Side-chain edits in an antibody Fv designed against a fungal ferroxidase

The target is a ferroxidase from Dikarya, or possibly one domain of it: MDEYHALSDKAMDDILATLEEVVETRGNTNHEVDYHSGVLTLHLGQSGTYVINKQPPNKQIWLSSPISGPKRYDYHEETRTWVYSRDNRTLDGLLSEELSTIFGEPIKFSLD

The starting antibody Fv, with its heavy (H:) and light (L:) chains each numbered sequentially, is: VH: QVQLQESGAELMKPGASVKLSCKTSGYIFTWGAVEWLKQRPGHGLEWVGEISPYYGDTKYNEKFKGRATFTADTSSNMAYMQLSSLTTEDSAIYYCARPNLQNIFSLAYWGQGTSVTVSS VL: DIVMTQSPSSLSVSAGEKVTLSCKSSQSLFNEIINQILLAWYQQKPGQAPKLLIYGASTRYSGVPDRFTGSGSGTDFTLTISSVQAEDLAVYYCQNADPDTITFGAGTKLELK

In silico complex, binder last:
Amino acid sequence: MDEYHALSDKAMDDILATLEEVVETRGNTNHEVDYHSGVLTLHLGQSGTYVINKQPPNKQIWLSSPISGPKRYDYHEETRTWVYSRDNRTLDGLLSEELSTIFGEPIKFSLD
Amino acid sequence: QVQLQESGAELMKPGASVKLSCKTSGYIFTWGAVEWLKQRPGHGLEWVGEISPYYGDTKYNEKFKGRATFTADTSSNMAYMQLSSLTTEDSAIYYCARPNLQNIFSLAYWGQGTSVTVSS
Amino acid sequence: DIVMTQSPSSLSVSAGEKVTLSCKSSQSLFNEIINQILLAWYQQKPGQAPKLLIYGASTRYSGVPDRFTGSGSGTDFTLTISSVQAEDLAVYYCQNADPDTITFGAGTKLELK
């Protein structure tokens, strides 16, 4: 449990830091990121809203995407990545792909 | 604005298959799910399932799994539902619907519905 | 499956009256993970597709008149129409909007006397 919180807190902090930079440098007044009570919310105006949060009982990170829907990520120690077993995509890979699409330019997330 | 245009009414015989279409305009086709719903007189609304066109992921209500198949054609902004092994209980109006991207847990946009009648 | 129970099944009222429609779910619709109540209300007029009224139990969708108010939490939800108008004649559906267990109530038919 302590290891889960250490890994997931780092992932959430890294996601938040990247999103804050993106919103500040590439966003507008309709774009906003909030993180409180373990729930990260990214508002993108007409592009929709992402919700990302820790799920301690399952040792997961959960994501709701306006593009691709809900995802549930497990940490894989061998690869040091957060992976959704149903599609074998990584959390940072999904965020990098979808946010680059939304903003029309490369945006990279690294959660290692 | 956002419009979902569904295909026309279908008259079918038991045992046949039907393919319904849903065209999206005014909405980025690959973003958000296309939900399919069934409405029989006196039975309200029943979820059939969805396709998420961005990655092509599908999800089916267990009651329709194996009989319903969802596809999407991103070049034409078309989603399709094929329903096989039709019975008279499949006679209904079928809707496609899509979410509000600010909250994907609500269906903000609906097609006009396609009437399917199955009779011998 | 989460069962959604609506009452009454039908209701006949005069224009200008306040009405309250009930929706009960067999399980809590509060999703702790996304911190949202996964309950929506829809209006369906004769011969038309459903239209979204309320999401998140209490948030009015864009363009929905102020006379429509959603409330409730857990398993008990209400839709209130503060002053019924002729155009409000419809069937009203509540929906469990959980993406894994999407279900609808049987509807409440609102008729004008």

All structures and outcomes here are computed rather than measured, so every statement about binding is a prediction drawn from a modelled interface.

The first mutant carries H:Tyr54→Arg, in CDR-H2. The tyrosine rests against target Ile67 and Glu97 and forms hydrogen bonds with target Glu97 and Thr101. Predicted affinity decreases sharply, and the starting design is kept. The mutant cannot be placed on the target with confidence, so its contacts are unknown. Although arginine might seem a natural partner for glutamate, the site probably needs a flat ring that covers Ile67 while holding a hydroxyl against the neighbouring helix.

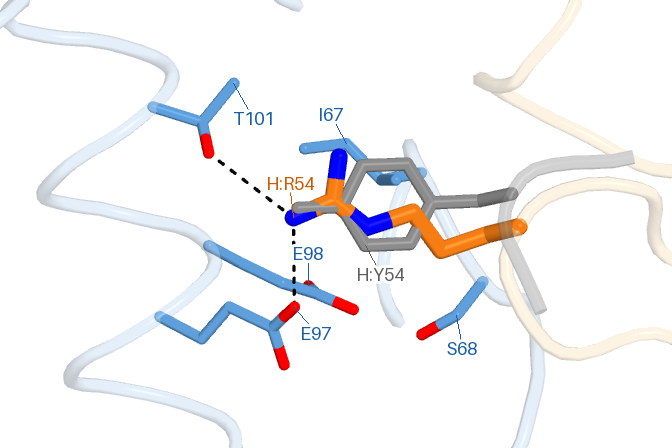
H:Tyr54→Arg near target Ile67, Glu97 and Thr101, with the old side chain in gray, the new one in orange and target residues in blue. The close-ups each come from a single predicted structure, whose polar contacts are dashed; the text follows the consensus of the predictions, so the two can differ.

The next edit, H:Phe105→Tyr, falls in CDR-H3, where the phenylalanine only grazes target Ser64. This mutant comes out ahead in the prediction and becomes the best design so far. The added hydroxyl forms a hydrogen bond with Ser64, which plausibly turns a marginal contact into a useful one without giving up the ring. The gain comes even though H:Asp57 loses its salt bridge to target Lys71 and L:Ile33 moves off target Asn53 and Gln55.

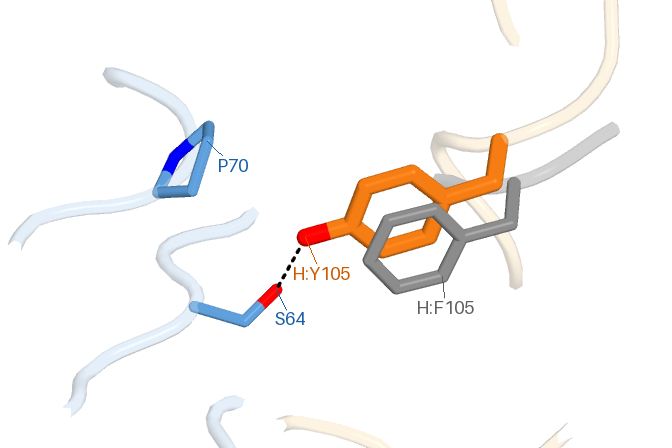
H:Phe105→Tyr beside target Ser64 and Pro70.

With H:Tyr105 in place, H:Ile104→Gln changes the adjacent residue, an isoleucine that lies against target Pro66. The modelled interaction gets weaker, and the isoleucine stays. Glutamine forms hydrogen bonds with target Ser64 and the backbone of Ser65 but gives up the contact with Pro66. In this setting, the polar bonds may not repay the lost packing and the cost of stripping water from an amide.

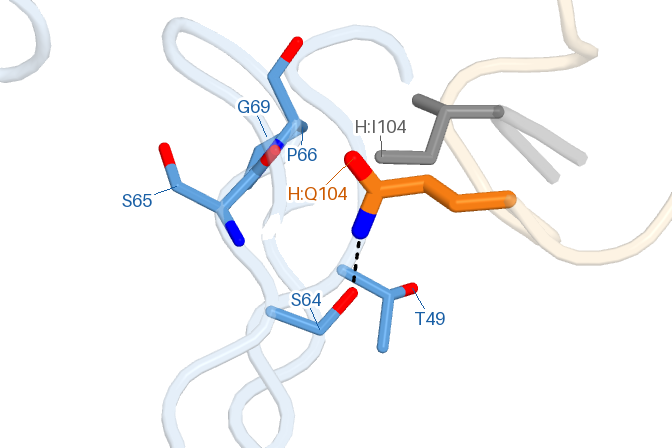
H:Ile104→Gln among target Thr49, Ser64, Ser65, Pro66 and Gly69.

H:Ile104→Pro replaces the same isoleucine, again starting from its contact with target Pro66. The calculation strongly disfavors this mutant, and it is set aside. No reliable bound arrangement emerges. Proline restricts the backbone and removes its amide hydrogen, so it may force this part of CDR-H3 out of the shape that fits the target.

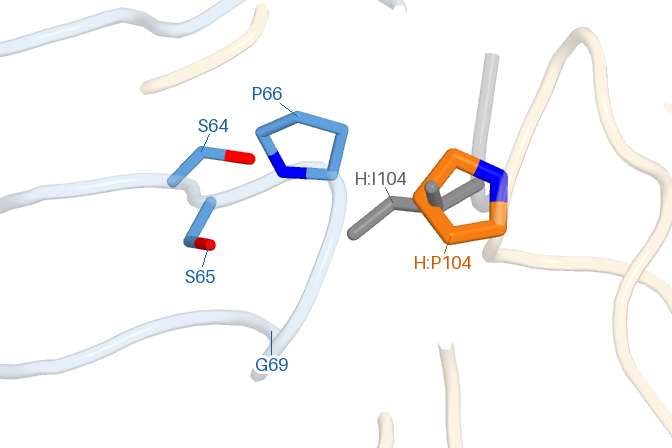
H:Ile104→Pro with target Ser64, Ser65, Pro66 and Gly69.

H:Tyr54→Arg is then made in the design that carries H:Tyr105. Here too, the original ring touches target Ile67 and Glu97 and hydrogen-bonds to Glu97 and Thr101. The mutant falls far behind the best design so far in the prediction and is dropped. Its position on the target is again uncertain, which suggests that the added bond in CDR-H3 cannot make up for the loss of this CDR-H2 tyrosine.

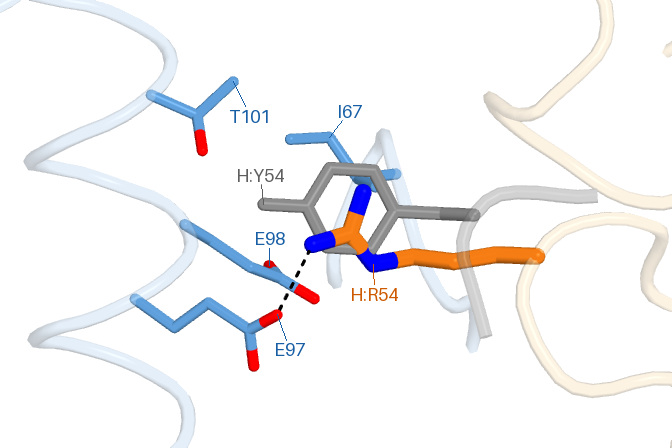
H:Tyr54→Arg in the H:Tyr105 background, near target Ile67, Glu97, Glu98 and Thr101.

The double mutant H:Tyr55→Phe + H:Tyr105→Phe removes a hydroxyl from each of two rings. H:Tyr55 leans on target Ser68 and Arg89 and hydrogen-bonds to Glu98, while H:Tyr105 bonds to target Ser64. Together the edits are expected to reduce affinity greatly, and neither is retained. The model yields no trustworthy complex. Phenylalanine can make neither hydrogen bond, which is a likely cause. Reverting H:Tyr105 undoes an earlier gain, but H:Tyr55→Phe is not tested alone, so its share of the loss is unknown.

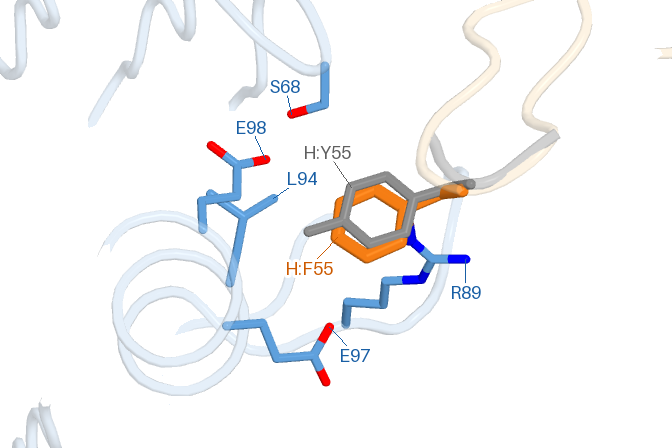
H:Tyr55→Phe with target Ser68, Arg89, Leu94, Glu97 and Glu98.

Also in CDR-H2, H:Asp57→Met replaces an aspartate that sits close to the like charge of target Asp87. The modelled interaction gets much weaker, so the aspartate remains. There is no dependable model of the mutant complex, and the old contact does not explain the result, since removing a repulsion should help. Target Lys71 and Arg89 are also nearby, however, and this charged patch may suit a carboxylate better than a hydrophobic chain.

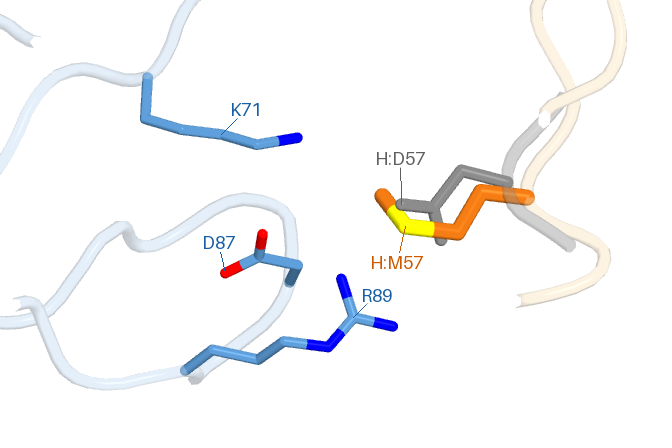
H:Asp57→Met, with the mutant laid onto the earlier design's pose, near target Lys71, Asp87 and Arg89.

In the light chain, L:Pro99→Ala alters a CDR-L3 proline that sits against target Pro70. Predicted affinity increases, and the alanine joins H:Tyr105 in the best design so far. It touches target Arg72 as well as Pro70. Elsewhere, H:Tyr55 gains contact with target Glu97 and H:Ile104 with Ser64 and Gly69, while L:Ile33 leaves Trp62. Releasing the proline's constraint may let the loops settle more closely while preserving a nonpolar contact at this spot.

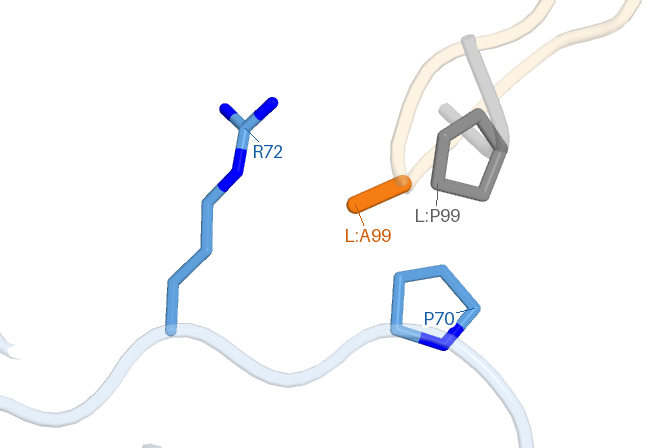
L:Pro99→Ala, with the old binder laid onto the new pose, beside target Pro70 and Arg72.

On this background, H:Tyr54→Lys replaces the tyrosine that lies on target Ile67 and Glu97 and bonds to Glu97 and Thr101. A large loss of affinity is predicted, and the edit is discarded. As with arginine, no convincing bound position is found. Both flexible cations fare badly, so a possible pairing with Glu97 appears to be a poor substitute for the ring and its hydroxyl.

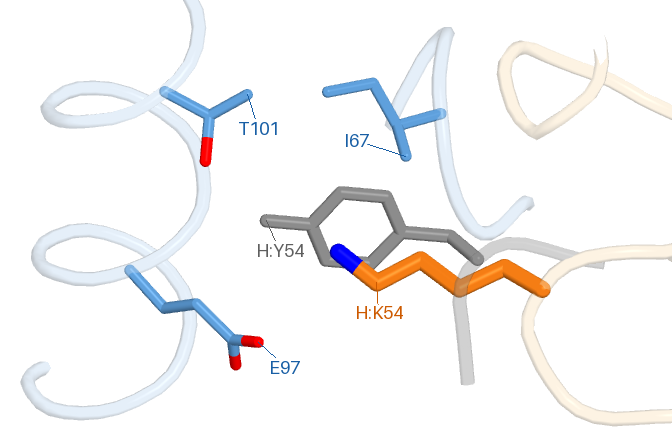
H:Tyr54→Lys near target Ile67, Glu97 and Thr101.

H:Leu101→Pro + L:Phe30→Gly combines edits in CDR-H3 and CDR-L1. The leucine touches target Pro66 and makes a backbone-to-backbone hydrogen bond with target Thr49, whereas the phenylalanine has no persistent contact with the target. The pair is favored by the calculation, and both edits are carried forward. Proline preserves the bond to Thr49 but loses the packing on Pro66, and glycine stays out of steady contact. The contacts therefore do not explain the gain. A stiffer CDR-H3 or a more adaptable CDR-L1 could contribute, but neither edit can be credited alone.

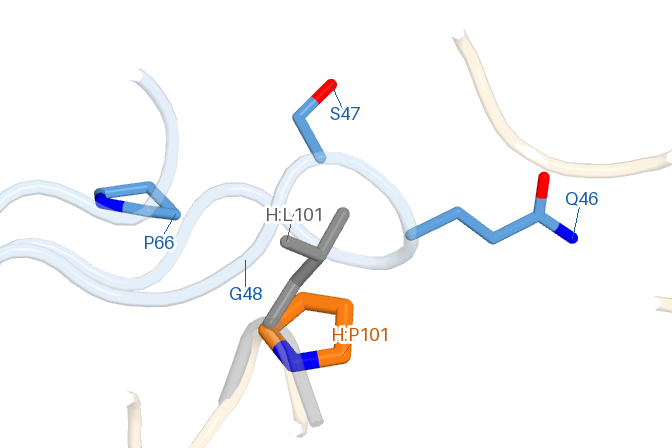
H:Leu101→Pro with target Gln46, Ser47, Gly48 and Pro66.

H:Ile104→Leu moves the branch point of a side chain that by now contacts target Ser64, Gly69 and Pro70. The mutant comes out behind in the prediction and is not kept. Leucine lies against Ser64 and Ser65 instead. H:Gly32 also loses its backbone hydrogen bond with target Pro66, and L:Ile33 loses contact with target Pro57. The altered shape seems to disturb the surrounding fit without offering any polar bond in return.

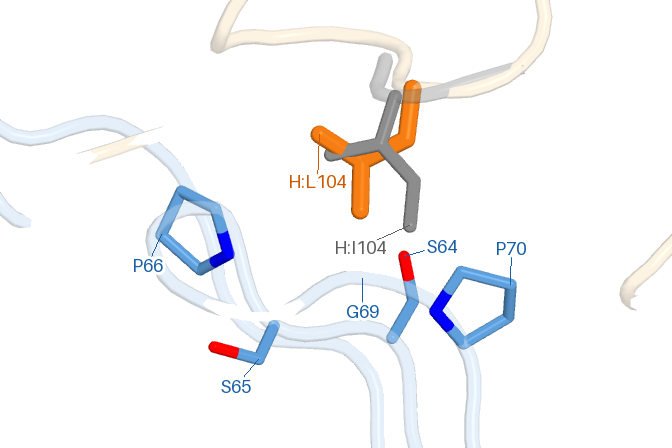
H:Ile104→Leu among target Ser64, Ser65, Pro66, Gly69 and Pro70.

The mutant H:Trp31→Leu + L:Ala99→Trp shrinks one side chain and enlarges another. In CDR-H1, the tryptophan covers target Ser47, Ile67, Thr101 and Ile102, while the light-chain alanine touches target Pro70 and Arg72. Predicted affinity is essentially unchanged, and the best design so far stands. Leucine keeps Ser47 and Ile67 and adds Pro66, but no longer reaches Thr101 or Ile102. The new tryptophan keeps the alanine's partners and extends to target Tyr84 and Arg86. H:Ile104 trades Pro70 for Pro66, and L:Asn31 meets target Trp62. A loss at one site may offset a gain at the other, or both edits may be nearly neutral.

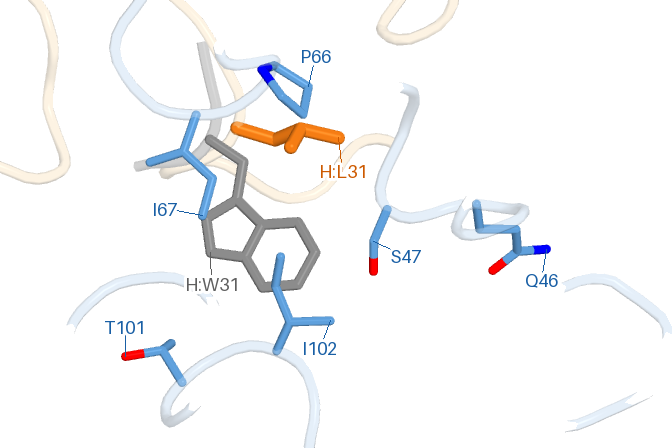
H:Trp31→Leu with target Gln46, Ser47, Pro66, Ile67, Thr101 and Ile102.

H:Ile104→Gln is now made in a design that has acquired L:Ala99, H:Pro101 and L:Gly30, where the isoleucine rests on target Ser64, Gly69 and Pro70. The edit is expected to enhance affinity and is adopted. Glutamine bonds to Ser64 and the Ser65 backbone as before, but it also bonds to the backbone of target Thr49 and fits against Ser64, Ser65 and Pro66. H:Lys59 gains a hydrogen bond to the target Pro70 backbone, L:Ile33 shifts from target Pro57 to Val39, and L:Ala99 reaches target Lys71. The L:Asn31 bond to target Gln55 and the packing of H:Tyr54 on Thr101 are lost. The intervening edits probably position the amide so that it can pack and hydrogen-bond at once, which would explain why an edit disfavored earlier is favored here.

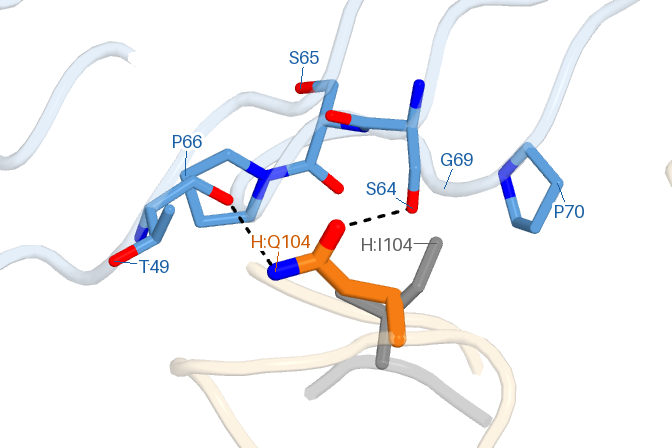
H:Ile104→Gln in the H:Pro101 background, among target Thr49, Ser64, Ser65, Pro66, Gly69 and Pro70.

L:Ala99→Ser adds a hydroxyl to the alanine, which now nestles against target Pro70, Lys71 and Arg72. The modelled interaction gets weaker, and alanine is retained. Serine makes only a glancing contact with Arg72. H:Gln104 loses its bonds to target Thr49 and Ser64, and H:Lys59 loses its bond to Pro70. New contacts of H:Gln104 with Pro70 and of L:Asn31 with Gln55 apparently do not compensate. The hydroxyl may be poorly suited to a site formed by a proline ring and the stems of long basic side chains.

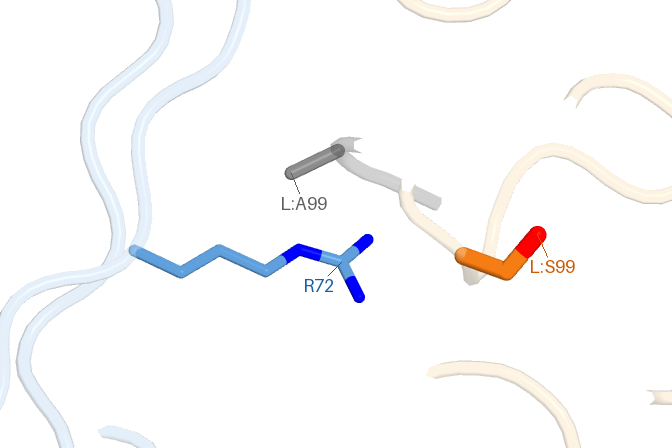
L:Ala99→Ser, with the old binder laid onto the new pose, beside target Arg72.

The best design overall carries H:Leu101→Pro + H:Ile104→Gln + H:Phe105→Tyr + L:Phe30→Gly + L:Pro99→Ala. It is far ahead of the starting design in the prediction, and its interface is modelled with confidence.

Its sequence is: VH: QVQLQESGAELMKPGASVKLSCKTSGYIFTWGAVEWLKQRPGHGLEWVGEISPYYGDTKYNEKFKGRATFTADTSSNMAYMQLSSLTTEDSAIYYCARPNPQNQYSLAYWGQGTSVTVSS VL: DIVMTQSPSSLSVSAGEKVTLSCKSSQSLGNEIINQILLAWYQQKPGQAPKLLIYGASTRYSGVPDRFTGSGSGTDFTLTISSVQAEDLAVYYCQNADADTITFGAGTKLELK

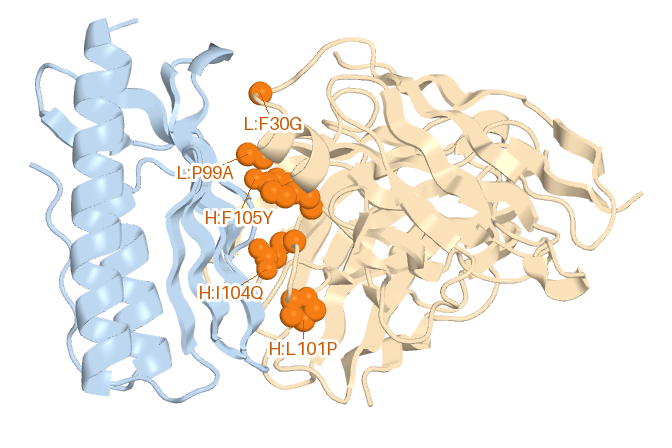
The whole final complex, with the target in pale blue, the binder in pale orange and side chains that differ from the start as orange spheres.

The predictions favor a binder that grips the target from Ser64 to Arg72 and reaches the helix bearing Glu97, Glu98 and Thr101. On the helix side, they favor H:Tyr54, with its ring on Ile67 and its hydrogen bonds to Glu97 and Thr101. H:Tyr55, bonded to Glu98, also appears worth keeping, although the evidence is less direct. H:Asp57 supplies a carboxylate that pairs with target Arg89 in the final model. Backbone bonds from H:Gly32 to target Pro66 and Ile67, and from H:Pro101 to target Thr49, complete this core.

Around target Ser64, the calculations prefer tyrosine to phenylalanine at H:105, although in the final model it packs on Ser64 and Pro70 without its earlier hydrogen bond. They favor glutamine at H:104 only in the later background, where it both packs and reaches Thr49. At target Pro70 and Arg72 they favor a nonpolar residue at L:99, with alanine the best supported, flanked by L:Asp98 and L:Asp100, which form salt bridges with Arg72. They argue against arginine or lysine at H:54, methionine at H:57, proline or leucine at H:104, serine at L:99, and removing the hydroxyls of H:Tyr55 and H:Tyr105 together.